Target, human Protein yippee-like 1: MVKMTKSKTFQAYLPNCHRTYSCIHCRAHLANHDELISKSFQGSQGRAYLFNSVVNVGCGPAEERVLLTGLHAVADIYCENCKTTLGWKYEHAFESSQKYKEGKFIIELAHMIKDNGWE

Starting design, an 88-residue minibinder: PSHEEYMKRLKELEASLNPKNVTEEDVEKTLALMREIMVFFQERLATASKKERRELLRQARKSSKELPKIFNVFKESNEELYLILINQ

Backbone model:
């Protein structure tokens, strides 16, 4: 089995290559488009996306912050490879309409680049 | 405006909504007020002492509890507009 060839050709030869978002600074994979929940979010530097799961991401300590839809407990997240700040993770939502966000991740578009499978 | 004024504006907004016919303008007004409240707290929290922070978060929890009342009017009237509000 040729690991490098399979890794390189996985996206090129497979008809359903995942559409991926990567860190704009170091190109580490952060999330698949299939995990995207919402494009409607707003971060400190513009648009942000809500993801069900992410990879290569570290979390800081949780703290209470006032966001557009009210008070939440959130933790800053950063790229594990290059340590750039990416957004936040929702640790707790105090309102029932917001509980779907718990355990989910916000990444600001300014920190992402579309990397593979975007055609 | 003070926190008490924002609480009053939230209640006035809720009362102004027509539960049989909410509109895109109603969504825009609601998001605008939510943003004003968010900015009010974020600016004050940026320089708050430990004691001030505790009080500001208490106030923020109070105003946050008013949002479901407004969201429920949209939910019962127009689910599409409701989803716009909660997916922020």
């Amino acid at each position: 089995m040729v690991k490098m060839t399979k890794s390189k050709t996985f996206q090129a030869y497979l008809p359903n290559c995942h559409r991926t978002y990567s860190c704009i600074h170091c190109r580490a994979h952060l999330a698949n488009h299939d995990e995207l929940i919402s494009k409607s979010f707003q971060g400190s530097q513009g648009r942000a996306y809500l993801f069900n799961s992410v990879v290569n991401v570290g979390c800081g300590p949780a703290e209470e912050r006032v966001l557009l839809t009210g008070l939440h407990a959130v933790a800053d997240i950063y790229c594990e490879n290059c340590k750039t700040t990416l957004g936040w993770k929702y640790e707790h939502a105090f309102e029932s309409s917001q509980k779907y966000k718990e355990g989910k991740f916000i990444i600001e578009l300014a920190h992402m680049i579309k990397d593979n499978g975007w055609e | 405006p003070s926190h008490e004024e924002y609480m009053k504006r939230l209640k006035e907004l809720e009362a102004s909504l027509n539960p049989k016919n909410v509109t895109e303008e109603d969504v825009e007004k609601t998001l605008a007020l939510m943003r004003e409240i968010m900015v009010f707290f974020q600016e004050r929290l940026a320089t708050a002492s430990k004691k001030e922070r505790r009080e500001l978060l208490r106030q923020a929890r109070k105003s946050s509890k008013e949002l479901p009342k407004i969201f429920n009017v949209f939910k019962e009237s127009n689910e599409e507009l409701y989803l716009i509000l909660i997916n922020q």

The site includes a largely hydrophobic stretch of the target, V66 to L71, with E64 beside it, and a more polar stretch from E95 to K101. Binder helices 2 and 3 cover the first, while helix 3 and the binder's tail reach the second. Every structure and outcome here is a computational prediction, not a laboratory measurement. Each step mutates the reference, meaning the best binder so far.

What does M34G+P68Q do, given that binder M34 rests on target L68 and T69, and binder P68 on target E95? The modelled interface improves, and this becomes the reference. G34 only grazes target L68, but Q68 keeps the E95 contact and hydrogen-bonds to target S97, which binder Y82 now touches too. Replacing a helical proline with a hydrogen-bonding residue may explain the gain, though neither mutation is tested alone.

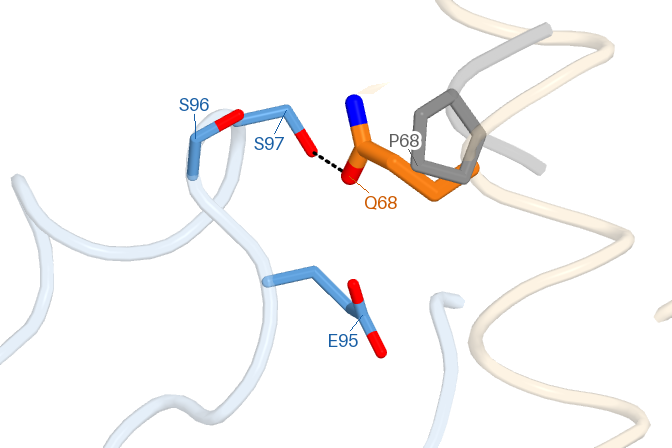
P68Q beside target E95, S96 and S97, with the old side chain gray, the new one orange and the target's residues blue. Only one of the repeated predictions is pictured each time, with dashes for its possible hydrogen bonds; only those that persist from model to model count as bonds in the text.

How does K20D+M38Q fare, when binder K20 has no steady target contact and M38 lies against target V66, L67 and L68? It is predicted to be neutral, so the reference stays. Of those partners, Q38 keeps only L67, and binder Q42 loses its hydrogen bond to the target's V66 backbone. The contacts do not explain why these losses cost so little.

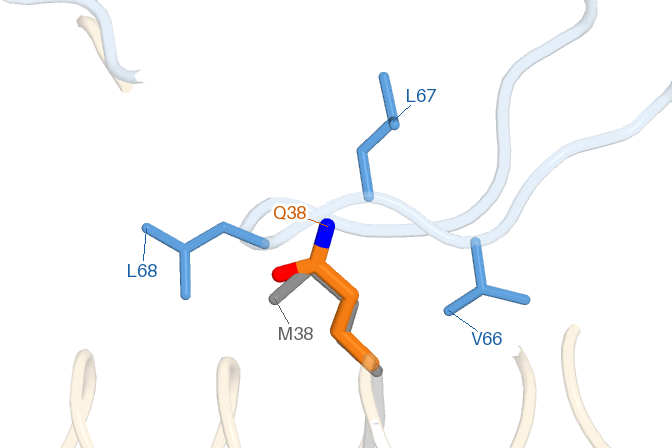
M38Q with target V66, L67 and L68.

Binder Q68 meets target E95 and S97, and L85 in helix 4 brushes target T69, so what follows from Q68R+L85T? Computed binding goes down sharply. R68 forms a salt bridge with target E95, but the binder shifts and loses hydrogen bonds to the target backbone at E64 and V66. A new charge pair apparently cannot make up for the rearrangement.

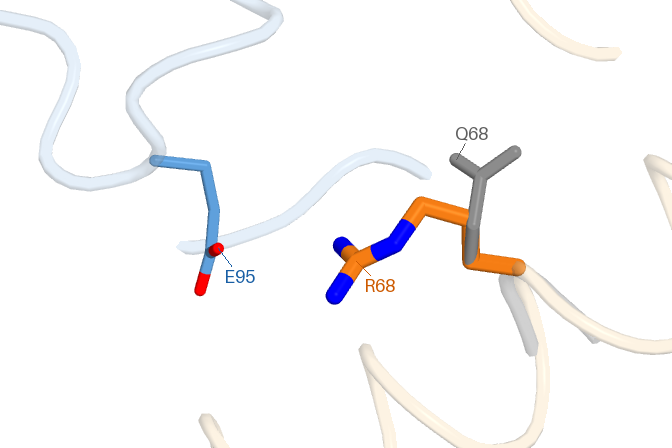
Q68R with target E95.

What about L67W+Q68R+I86S+Q88W, which alters Q68 along with binder L67 (on target T69), I86 (on target Y100) and Q88 (on target L68, T69 and K101)? The set is predicted to be tolerated, with no gain, and is not kept. In a shifted pose, R68 has no steady partner, while W88 lies against target Q42 and L68 and makes backbone hydrogen bonds to target T69, Y90 and K101. These tail contacts may offset losses elsewhere.

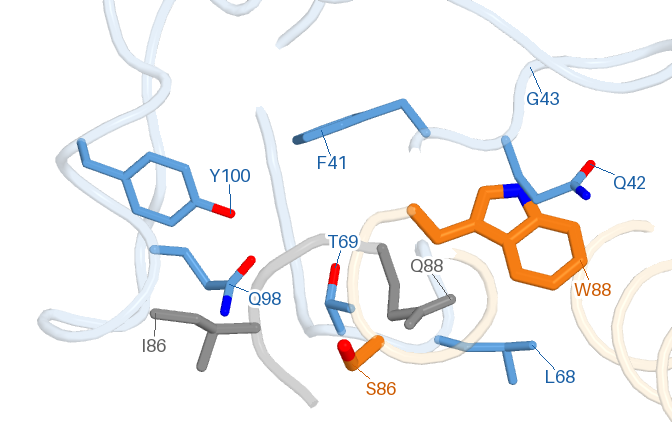
Q88W and I86S near target Q42, L68, T69 and Y100.

What happens with Q42E+T47S+L67M+Q68K, where binder Q42 bonds to target V66, T47 has no steady partner, L67 touches target T69 and Q68 bonds to target S97? The modelled interface deteriorates severely. The binder can no longer be placed reliably, so contacts cannot show which mutation is responsible.

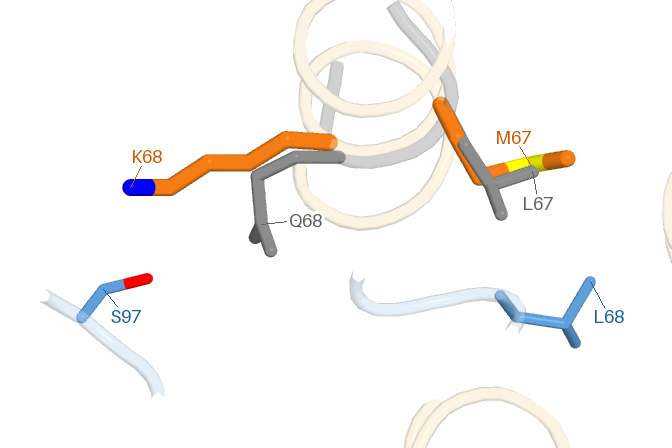
Q68K and L67M with target L68 and S97.

Binder M38 and F41 both touch target V66, L57 meets target E64, and Q68 bonds to target S97; how does M38W+F41G+L57I+Q68L compare? It is predicted to be strongly deleterious and yields no trustworthy pose. Glycine removes an aromatic ring and leucine cannot form side-chain hydrogen bonds, so either could contribute.

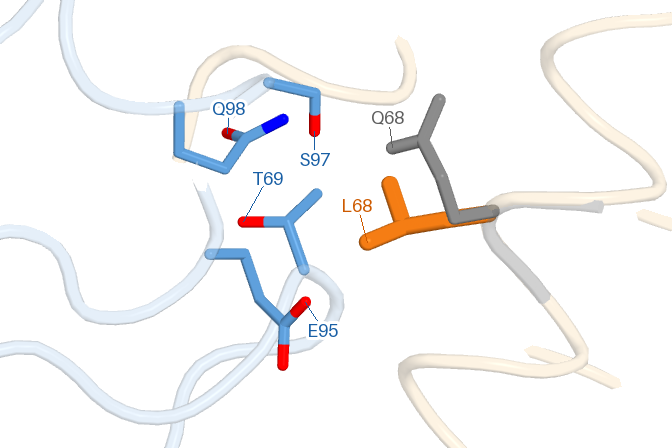
Q68L amid target T69, E95, S97 and Q98.

What comes of L67A+Q68E, at the helix 3 neighbours that contact target T69 and the target's E95 and S97, respectively? This pair underperforms in silico by a wide margin. The binder moves, A67 settles against target L68, and E68 finds no lasting partner. Perhaps the larger leucine helps hold helix 3 in register.

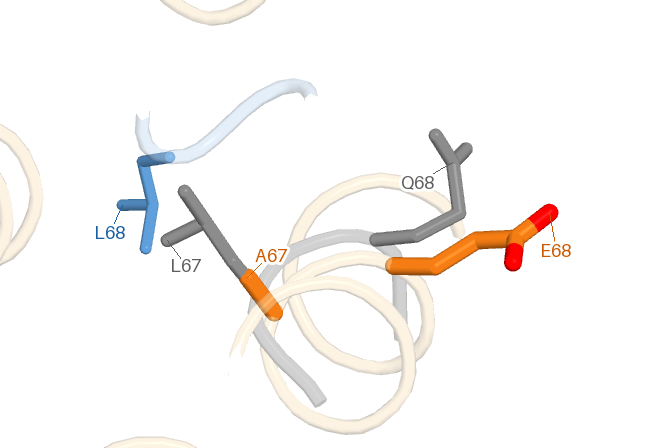
Q68E and L67A with target L68.

And N18D+R44K+Q68E, which changes the same partner of target S97 along with two binder residues lacking steady target contacts? Computed binding goes up, and all three mutations enter the reference. E68 hydrogen-bonds to both the backbone and side chain of target S97. It sits near the like-charged target E95, but binder R61 now forms a salt bridge with E95, possibly easing the repulsion. D18 and K44 remain off the interface, so E68 is the likeliest contributor, and the previous step suggests that it depends on its neighbour at 67.

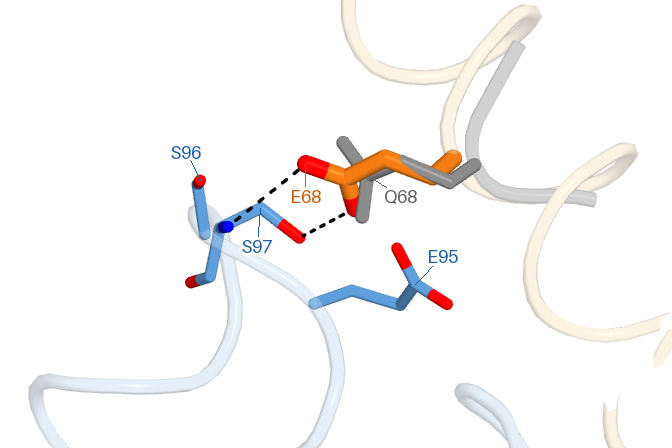
Q68E with target E95, S96 and S97.

Does A15E+K20D+Q42E+N72D matter, when only binder Q42 has a steady contact, its hydrogen bond to the target's V66 backbone? Computed binding is essentially unchanged, and the reference stands. E42 gives up that bond, while binder L31 reaches target L68 and binder E68 bonds to target S96. The V66 bond seems dispensable in this setting.

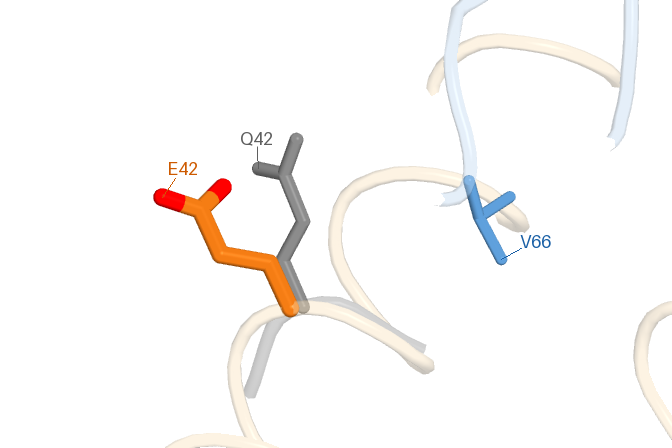
Q42E with target V66.

What is the effect of E68H+I86W, given that binder E68 bonds to target S97 and I86 nestles against target Y100? The pair is predicted to be highly damaging, and no dependable pose emerges. Losing the carboxylate or crowding helix 4 with tryptophan could be the cause.

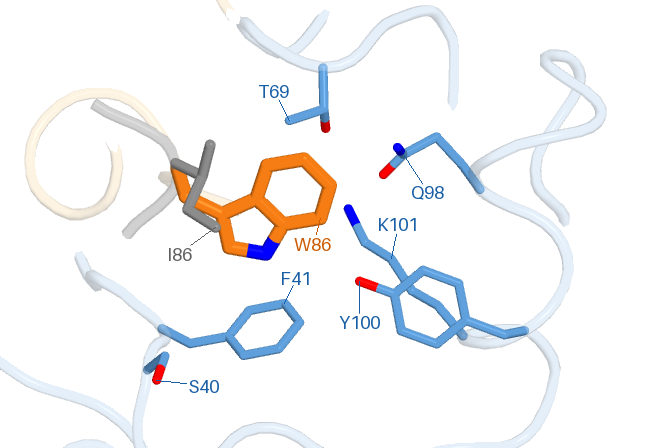
I86W among target S40, F41, Q98, Y100 and K101.

Where does A15S+G34M+K62E+L81Y lead, with binder G34 skimming target L68 and the other three lacking steady contacts? It is predicted to be slightly beneficial and becomes the reference. The restored M34 covers target L68 and T69 again, and binder I86 gains a backbone hydrogen bond to target K101. Renewed hydrophobic packing plausibly helps, which would mean the first step gained despite its glycine.

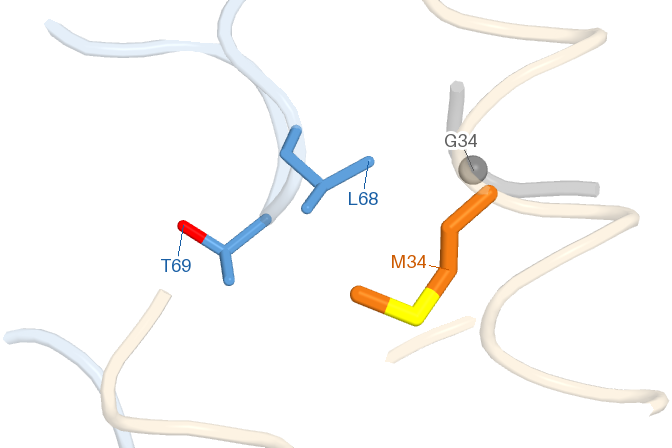
G34M with target L68 and T69.

How does F41V+A60I+K65I+N87L perform, when binder F41 touches target V66, A60 touches target L71, K65 grazes target E95, and N87 bonds to target S40 and Y100? The modelled interface deteriorates greatly. V41 and I60 both meet target V66, and L87 trades hydrogen bonds for packing against target F41 and Y100. Binder R53 and S64 lose their bonds to the target backbone, suggesting that helix 3 sits less well.

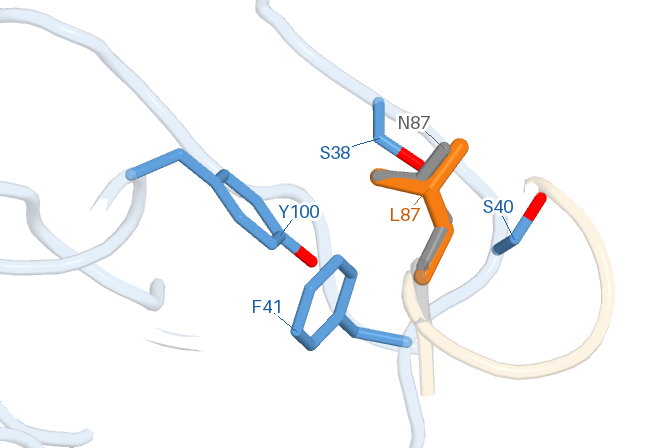
N87L with target S38, S40, F41 and Y100.

Binder M34 and R35 both lean on target L68, and E68 bonds to target S97, so what does M34G+R35K+E68Q bring? It underperforms the reference in silico. K35 and Q68 preserve those contacts, but G34 nearly loses touch, and binder I86 drops its bond to target K101. Lost methionine packing is a plausible cause, although the charge change at 68 may also count.

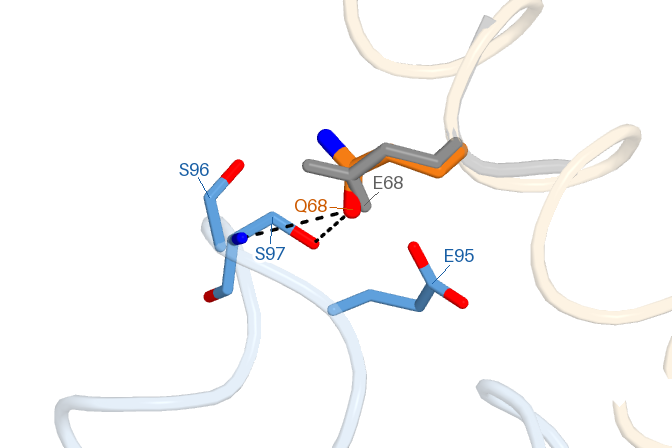
E68Q with target E95, S96 and S97.

What of R53H+R61H+Q88Y, where binder R53 bonds to the target's E64 backbone, R61 lies on target L71 and F94, and Q88 contacts target L68, T69 and K101? Computed binding goes down, and the reference is retained. H61 keeps its packing, but H53 has no steady contact and Y88 leaves target T69. Histidine may be too short to reach the backbone as R53 does.

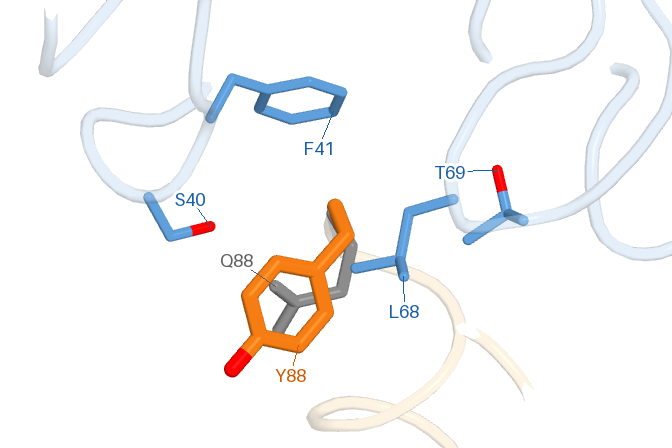
Q88Y with target S40, F41, L68 and T69.

The best design overall carries A15S+N18D+R44K+K62E+P68E+L81Y and far outperforms the start in silico: PSHEEYMKRLKELESSLDPKNVTEEDVEKTLALMREIMVFFQEKLATASKKERRELLRQARESSKELEKIFNVFKESNEEYYLILINQ

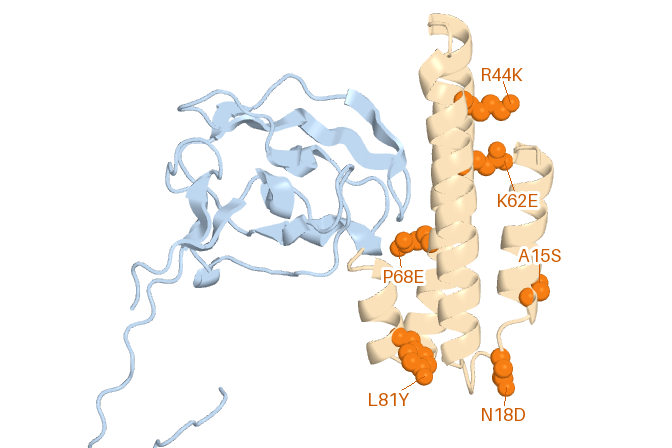
The final complex, target pale blue and binder pale orange, with side chains that differ from the start as orange spheres.

The predictions favor hydrophobic side chains at binder positions 34, 38, 41 and 67 against target V66 to T69, although glutamine is tolerated at 38. They favor a hydrogen-bond acceptor at binder 68, with glutamate the leading choice, facing target S97. The best design also keeps binder R53 and S64 bonded to the target backbone, and I86, N87 and Q88 bonded around target Y100 and K101.

Because mutations come in groups, the cautions are tentative. In the binder, avoid alanine at 67, small residues at 41, and basic residues, histidine or leucine at 68, and be wary of shortening R53, enlarging A60 or making N87 nonpolar.